The site on dTDP-4-dehydrorhamnose 3,5-epimerase from the PVC group posed a problem of charge and solvation. Acidic loops lay beside aromatic side chains, so a binder had to cover nonpolar surface while replacing the water around any carboxylate it buried.

Target sequence: MNIDGVKVKELKVIPDERGKLFEILRRDDEMFTGFGQAYITTCKPGVIKAWHHHKHQTDNFCPLNGKTQVGLYDAREDSPTCGTSMSLEVDPAAQPILIQIPPGVLHGMTPLEDSEVMLLNIPTNTYNYDSPDEFREPFDKFPDFEWKTPVGLTPVQG

Starting antibody Fv: VH: EVQLVESGGGLVQPGGSLKLSCAASGFTSSDSSANWVRQAPGKGLEWVARIQSKTYNYDTYYADSVKDRFTISRDDSKNTAYLQMNNLKTEDTAVYYCARGDGGIFPILEYWGQGTLVTVSS VL: QTVVTQEPSLTVSPGGTVTLTCGSSTGAVTRKNRANWVQQKPGQAPRGLIGSPNNRASGTPARFSGSLLGGKAALTLSGVQPEDEAEYYCLLRYGNYYVFGGGTKLTVL

Modelled complex:
């Protein structure tokens, strides 16, 4: 079940003898809604970086390295899909994807294997250090949503 | 501090009209629905009408009991919601509450005003 | 005609545990119904307590918890206090419309 306004784009990979290239987000893409900054975050196995949401910012998540679970939960009161969750299991080595997450959609990420992962975010806004547009809930807030922590690890709030 | 203050209630004859106002202050976001909820004397709560935020084009929804007689509206520049009540009936007699959330994952009707009494009587 | 059903009344001793339920005439209550719990004490305006799943409003004591249980929404009070004596309304969302239950009068004796 898709959350209203969440967009998932499979990125075109152009391989050659030296390696591969894929574009992530272009200003002339239909899904482009603005650029604030780009940053990389990493996450150690067993750590769950969830749940985060923004009142104004749109996120563009691109897992870059390591198999990653991206979790989404629609908490927007007026959304036709309010109360819907999504679990996206991404293997960037097999198929990189871009996930666009509108304001009010709770989101998070965790490694699917016993290795640290790397994720690029291209949000529409810069980070305001004095008054951040970032709000948090415990990773286990929704008992019917499963974070797929690798066997043998205990989940830890990130 | 979040506040909702209703006004415009009073005594009206059947078939008459009233317009209620709900002034809001202290909210951190305008991206939530505004709702009217009523409570007839000695009875439970009844949802009456909802107006969505600008993001959802201010779409409106009504309980069947008031559809085509009541019109909800809002003016975000004044932080005020309205309920225009036409062709009033004795069964519309109630305390009318304004209620809304601050959006997101909080209760839909987290914040309530103190209510305004509407009495429809000959 | 959609009907939301609550127990008309329940009694609990101070310090006890009670669970209020909220059923739908249309079938099982799910997360899409966004069950909300509203408290009203005599002579007072209502106040929101909990949004589905278990999101407490500011000022809601930790002894209140919300859940989905057996195809119904549930409000559980653990360690009930005398001040919890009130009427409790369940509110369910159906698409863009809302329906209140009839309310549960909780008596603390």
């Amino acid at each position: 079940m898709n959350i209203d306004g969440v967009k998932v784009k499979e990125l075109k990979v152009i391989p050659d003898e030296r390696g591969k290239l894929f574009e992530i987000l272009r200003r002339d893409d239909e899904m482009f809604t603005g650029f604030g900054q780009a940053y990389i975050t990493t996450c150690k196995p067993g750590v769950i970086k969830a749940w985060h949401h923004h009142k104004h910012q749109t996120d563009n998540f691109c897992p870059l390295n390591g198999k990653t679970q991206v979790g989404l939960y629609d908490a927007r009161e007026d959304s036709p899909t309010c109360g819907t969750s999504m679990s996206l299991e991404v293997d960037p080595a097999a198929q990189p994807i871009l996930i666009q997450i509108p304001p009010g959609v709770l989101h998070g990420m965790t490694p699917l294997e016993d290795s640290e992962v790397m994720l690029l975010n291209i949000p529409t806004n810069t980070y305001n250090y004095d008054s951040p547009d970032e709000f948090r809930e415990p990773f286990d807030k929704f008992p019917d949503f499963e974070w797929k922590t690798p066997v043998g690890l205990t989940p830890v709030q990130g | 501090e979040v506040q909702l203050v209703e006004s415009g209630g009073g005594l009206v004859q059947p078939g008459g009209s009233l317009k209620l106002s709900c002034a809001a202050s202290g909210f951190t976001s305008s991206d939530s629905s505004a709702n009217w909820v009523r409570q007839a004397p000695g009875k439970g709560l009844e949802w009456v009408a909802r107006i969505q935020s600008k993001t959802y084009n201010y779409d409106t929804y009504y309980a069947d009991s008031v559809k085509d007689r009541f019109t909800i509206s809002r003016d975000d520049s004044k932080n005020t919601a309205y309920l225009q009540m036409n062709n009033l009936k004795t069964e519309d007699t109630a305390v009318y509450y304004c209620a809304r959330g601050d959006g997101g994952i909080f209760p839909i009707l987290e914040y309530w005003g103190q209510g305004t009494l509407v009495t429809v009587s000959s | 005609q959609t009907v939301v059903t609550q127990e008309p009344s329940l009694t609990v001793s101070p310090g006890g545990t009670v669970t209020l339920t909220c059923g739908s005439s249309t079938g099982a209550v799910t997360r899409k119904n966004r069950a909300n719990w509203v408290q009203q004490k005599p002579g007072q305006a209502p106040r929101g307590l909990i949004g589905s799943p278990n999101n407490r409003a500011s000022g809601t004591p930790a002894r209140f918890s919300g859940s989905l249980l057996g195809g119904k929404a549930a409000l559980t009070l653990s360690g009930v206090q005398p001040e919890d004596e009130a009427e409790y309304y369940c509110l369910l969302r159906y698409g863009n419309y809302y329906v209140f239950g009839g309310g549960t009068k909780l008596t603390v004796l």

All structures and outcomes described here were computed, and none was measured experimentally. HC and LC mark the binder's heavy and light chains; residues without a chain label belong to the target. Numbering is sequential along each chain.

## Round 1

The first variant was LC p.Asn55Glu + p.Arg93Ile. LC Asn55 had hydrogen-bonded to Lys141, and LC Arg93 to the backbone of Glu77 and Ser79.

It ranked lower than the starting design, which remained the current lead. No reliable pose emerged. Isoleucine's side chain cannot donate hydrogen bonds, a plausible cost, though either mutation could have been responsible.

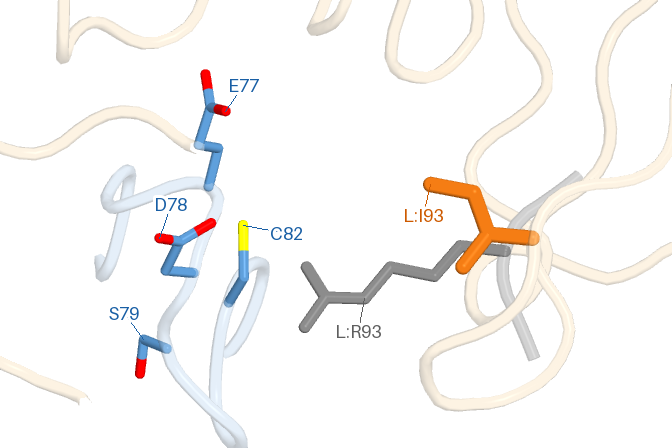
LC p.Arg93Ile is shown near Glu77, Asp78, Ser79 and Cys82, with the old side chain gray, the new one orange and target residues blue. Each close-up shows one of several predicted models, with close polar atoms joined by dashes; the text follows the consensus of the predictions, so the two can differ.

## Round 2

HC p.Tyr56His + LC p.Tyr98Arg replaced two tyrosines. The first had rested against Asp78 and Ser79, while the second grazed Glu77.

The result was a poorer predicted binder and was dropped. Its placement was uncertain, but adding positive charge near the acidic loop apparently did not make up for the lost tyrosines.

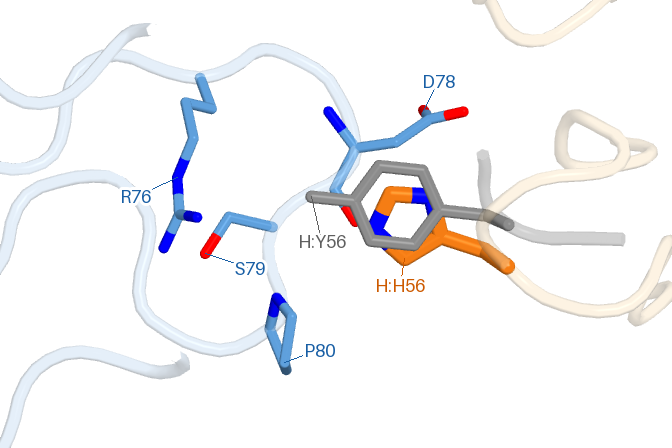
HC p.Tyr56His is shown with Arg76, Asp78, Ser79 and Pro80.

## Round 3

Next came HC p.Ile105Val + LC p.Arg31Thr. HC Ile105, in CDR-H3, had contacted Ala75 and Glu137. LC Arg31, in CDR-L1, had lain against Tyr73 and Asp144, with a salt bridge to Asp144 and a hydrogen bond to Ser85.

The modelled interaction got stronger, and this became the current lead. HC Val105 packed against His53 and Ala75. LC Thr31 nestled against Tyr73, Phe142 and Asp144, making backbone hydrogen bonds to Tyr73 and Asp144 and another hydrogen bond to Asp144. Elsewhere, HC Arg50 and LC Arg34 gained bonds to the backbone of Glu77 and Ala75, respectively. Shorter side chains may have allowed a closer fit, although neither mutation was tested alone.

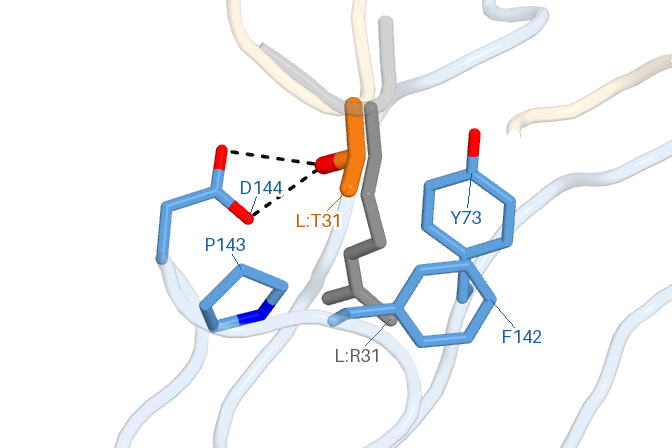
LC p.Arg31Thr is shown with Tyr73, Phe142, Pro143 and Asp144, the old binder overlaid on the new pose.

## Round 4

HC p.Pro107Phe changed a CDR-H3 residue that had no consistent target contact.

The variant was predicted to bind more tightly and was carried forward. The new ring only brushed Glu77, while LC Pro53 gained packing against Lys141. With so little direct contact, the benefit may have come from altered loop shape.

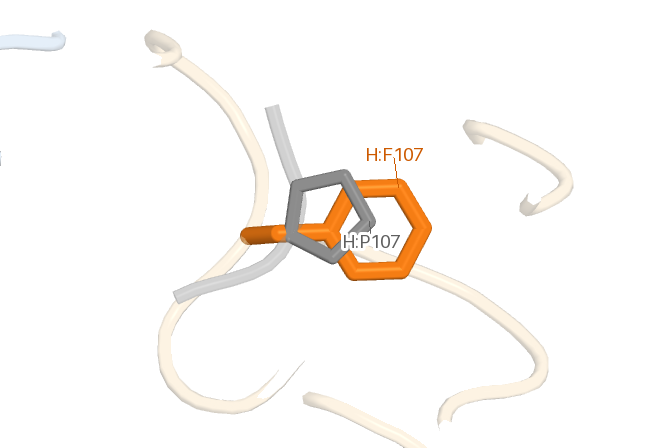
HC p.Pro107Phe is shown, with no target residue near enough to draw.

## Round 5

LC p.Thr31Arg + p.Asn55Tyr altered the threonine held against Tyr73, Phe142 and Asp144, and the asparagine bonded to Lys141.

This pair ranked far lower, leaving the current lead in place. The complex could not be modelled with confidence. Both replacements were larger and may have crowded the interface.

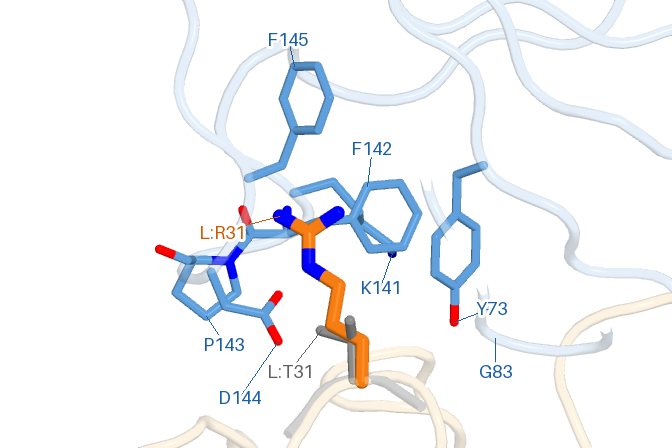
LC p.Thr31Arg is shown near Tyr73, Phe142 and Asp144, the variant overlaid on the earlier design's pose.

## Round 6

In HC p.Arg50His + LC p.Thr31Phe, the same threonine changed alongside a CDR-H2 arginine that had salt-bridged Asp78 and bonded to the Glu77 backbone.

The modelled interaction got weaker, so neither mutation was kept. HC His50 managed a hydrogen bond to Asp78, and LC Phe31 scarcely reached Tyr73. HC Ser33, HC Gln52 and HC Ser53 each lost a hydrogen bond to Asp78. New contacts with Ala75 and Glu77 seemingly could not offset the disruption of both polar networks.

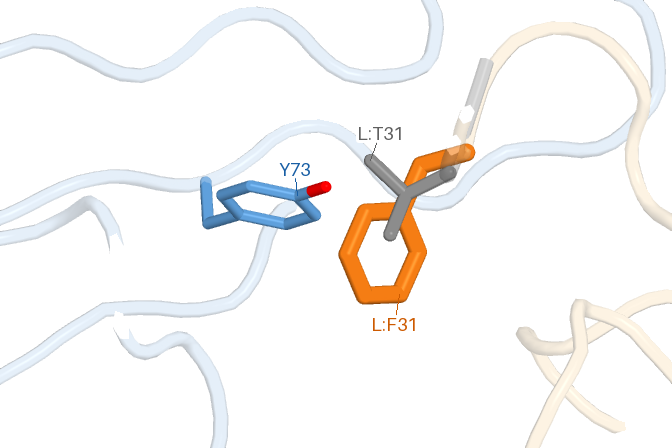
LC p.Thr31Phe is shown with Tyr73, the old binder overlaid on the new pose.

## Round 7

HC p.Arg50Ala + p.Gln52Pro changed two partners of Asp78. The arginine had paired with its charge, while the glutamine had packed against it and bonded to its backbone.

Predicted to bind far more weakly, the variant was set aside. It had no dependable pose. Neither new side chain could supply those polar bonds, and proline may also have distorted CDR-H2.

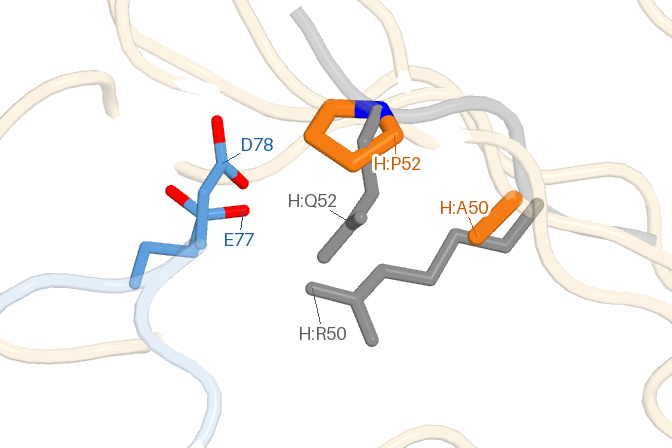
HC p.Arg50Ala + p.Gln52Pro is shown with Glu77 and Asp78.

## Round 8

The mutations were HC p.Ser53Asp + LC p.Arg93Phe. The serine had hydrogen-bonded to Asp78; the arginine had bonded to the Glu77 and Ser79 backbone and touched Cys82.

This was a much poorer predicted binder, and the current lead stood. No clear binding geometry was found. Repulsion from Asp78 and loss of the arginine's hydrogen bonds were both plausible causes.

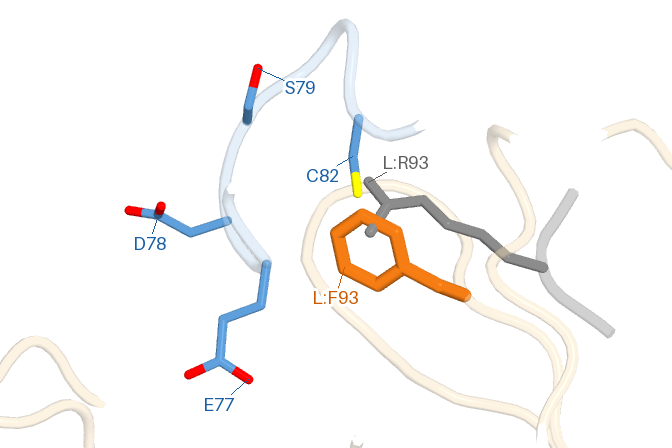
LC p.Arg93Phe is shown with Glu77, Asp78, Ser79 and Cys82.

## Round 9

HC p.Leu109Phe + LC p.Asn96Met changed positions in CDR-H3 and CDR-L3, neither in steady contact with the target.

The pair ranked higher and joined the current lead. HC Phe109 still made no lasting contact, and LC Met96 only skimmed Asp78, Ser79 and Pro80. These contacts did not clearly explain the gain.

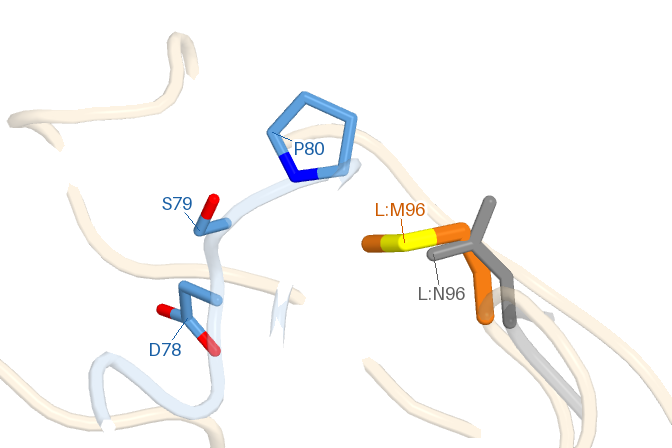
LC p.Asn96Met is shown with Asp78, Ser79 and Pro80.

## Round 10

HC p.Ala34Val + LC p.Arg34Gln followed. The alanine had no regular target partner. The arginine had salt-bridged Glu77, hydrogen-bonded to Tyr73 and the Ala75 backbone, and packed against Ala75 and Cys82.

The modelled interaction became much weaker, and the variant was discarded. LC Gln34 retained only the Cys82 packing, LC Thr31 lost some contacts, and HC Asp31 came close to the like-charged Asp78. Despite new hydrogen bonds elsewhere, losing the arginine's charge and reach probably hurt, though its effect was not isolated.

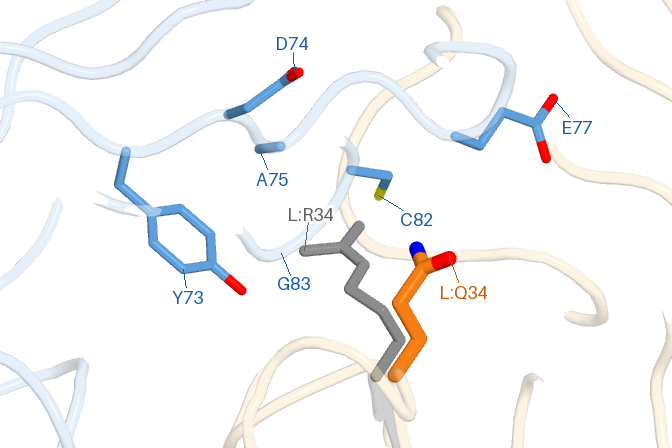
LC p.Arg34Gln is shown with Tyr73, Ala75, Glu77 and Cys82.

## Round 11

HC p.Thr55Lys + LC p.Lys32Gly replaced a CDR-H2 threonine without stable target contacts and a CDR-L1 lysine that had leaned on Gly83.

This design was predicted to bind more tightly and became the current lead. LC Gly32 lightly touched Tyr73, Cys82 and Gly83, and HC Ser33 gained a backbone hydrogen bond to Asp78. HC Lys55 sat near Arg76, ordinarily an unfavorable pairing. Glycine may have eased the fit, or the new lysine may have suited the site's overall acidity.

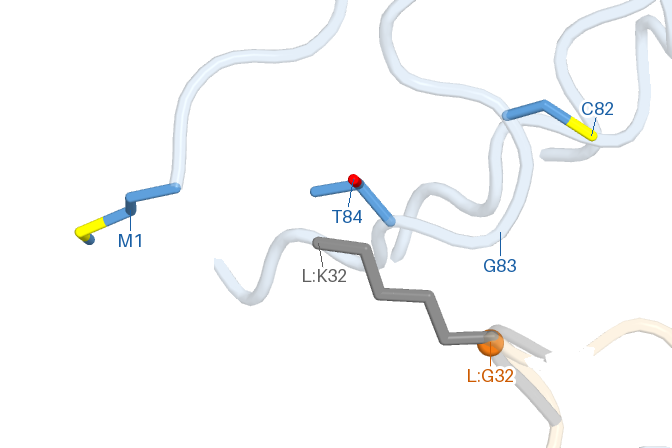
LC p.Lys32Gly is shown with Met1, Cys82, Gly83 and Thr84.

## Round 12

HC p.Tyr56Asn + LC p.Thr31Arg exchanged the ring lying across Asp78, Ser79 and Pro80, and the threonine contacting Tyr73, Phe142 and Asp144.

The variant ranked far lower and was not retained. Without a trustworthy pose, lost ring packing and crowding by arginine remained only possible explanations.

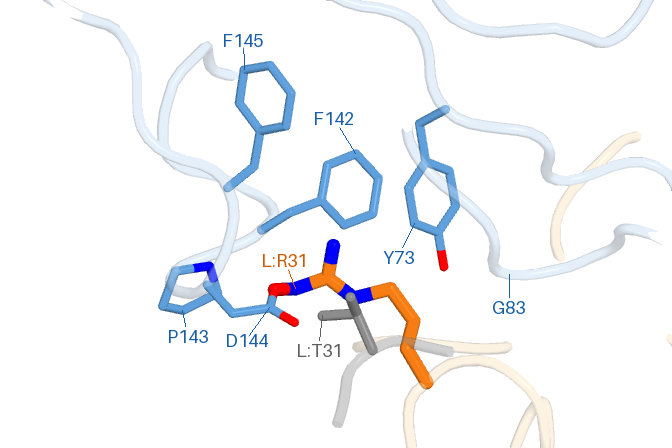
LC p.Thr31Arg is shown with Tyr73, Phe142, Asp144 and Phe145.

## Round 13

HC p.Tyr56Phe + LC p.Thr31Arg revisited those same contacts, this time preserving an aromatic ring beside Pro80.

Again the result was a much poorer predicted binder with uncertain placement, and the current lead was unchanged. The arginine shared with rounds 5 and 12 was the likeliest cause, although it never appeared as a lone mutation.

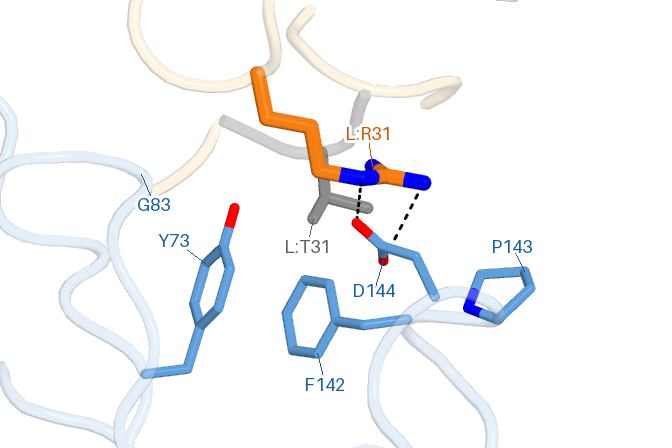
LC p.Thr31Arg is shown with Tyr73, Gly83, Phe142 and Asp144.

## Round 14

LC p.Gly32Lys + p.Asn55Phe changed the glycine that grazed Tyr73, Cys82 and Gly83, and the CDR-L2 asparagine bonded to Lys141.

The design was predicted to bind more weakly and was dropped. LC Lys32 again rested on Gly83, and LC Phe55 met Glu137. Lys141 gained a backbone hydrogen bond from LC Asn54 but lost its bond to LC position 55 and its packing with HC Phe106. Either that exchange or the restored lysine could have explained the decline.

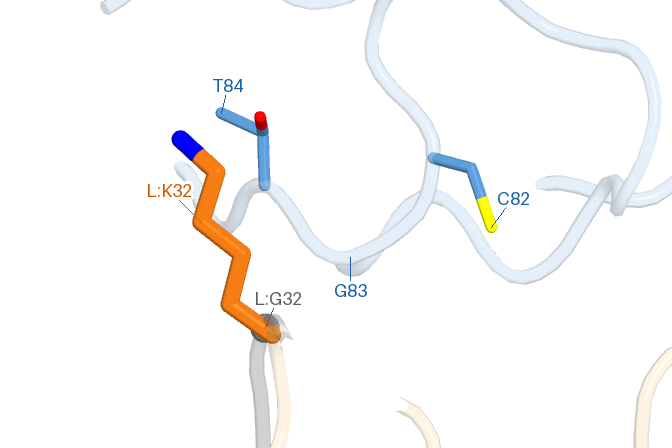
LC p.Gly32Lys is shown with Cys82, Gly83 and Thr84.

## Round 15

HC p.Gly104Leu added a side chain to a CDR-H3 residue that had made only glancing contact with Ala75 and Glu77.

The modelled interaction got far weaker, and the mutation was rejected. HC Leu104 reached target Lys55, while HC Val105 lost its packing against His53. The loop probably needed glycine's small size or backbone freedom.

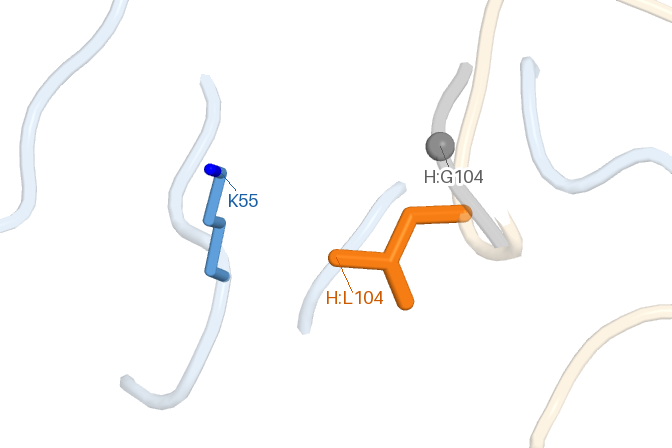
HC p.Gly104Leu is shown with target Lys55.

## What the predictions favored

The round 11 design was the best overall, ranking far higher than the start and having a confidently predicted interface. It carried HC p.Thr55Lys + p.Ile105Val + p.Pro107Phe + p.Leu109Phe and LC p.Arg31Thr + p.Lys32Gly + p.Asn96Met.

Final sequence: VH: EVQLVESGGGLVQPGGSLKLSCAASGFTSSDSSANWVRQAPGKGLEWVARIQSKKYNYDTYYADSVKDRFTISRDDSKNTAYLQMNNLKTEDTAVYYCARGDGGVFFIFEYWGQGTLVTVSS VL: QTVVTQEPSLTVSPGGTVTLTCGSSTGAVTTGNRANWVQQKPGQAPRGLIGSPNNRASGTPARFSGSLLGGKAALTLSGVQPEDEAEYYCLLRYGMYYVFGGGTKLTVL

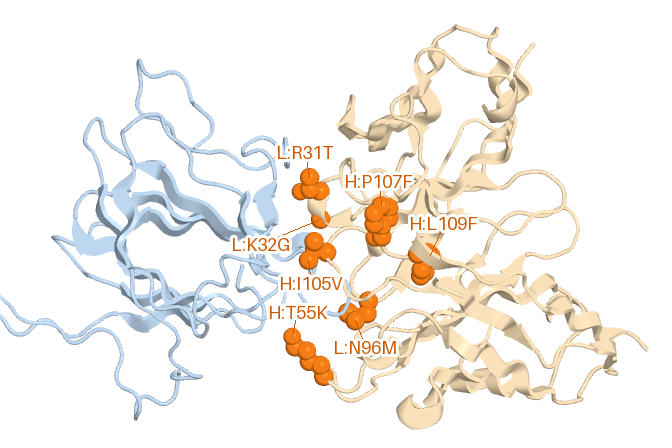
The final complex is shown with the target pale blue, the binder pale orange and side chains differing from the start as orange spheres.

The predictions favored positive charges and hydrogen-bond donors around Glu77 and Asp78. HC Arg50, LC Arg34 and LC Arg93 supplied salt bridges, supported by hydrogen bonds from HC Ser33, HC Gln52 and LC Tyr98. Beside Tyr73, Phe142 and Asp144, the preferred designs had small, polar LC Thr31, with LC Asn55 bonding to Lys141.

Packing surrounded these polar contacts: HC Tyr56 and LC Met96 covered Pro80, HC Val105 met His53 and Ala75, and HC Phe106 lay against Glu137 and Lys141. Only two preferences were isolated by single mutations, phenylalanine over proline at HC 107 and glycine over leucine at HC 104. The paired mutations argued, less directly, against bulk at LC 31, replacing LC Asn55 or HC Tyr56, and removing the arginines that held the acidic loop.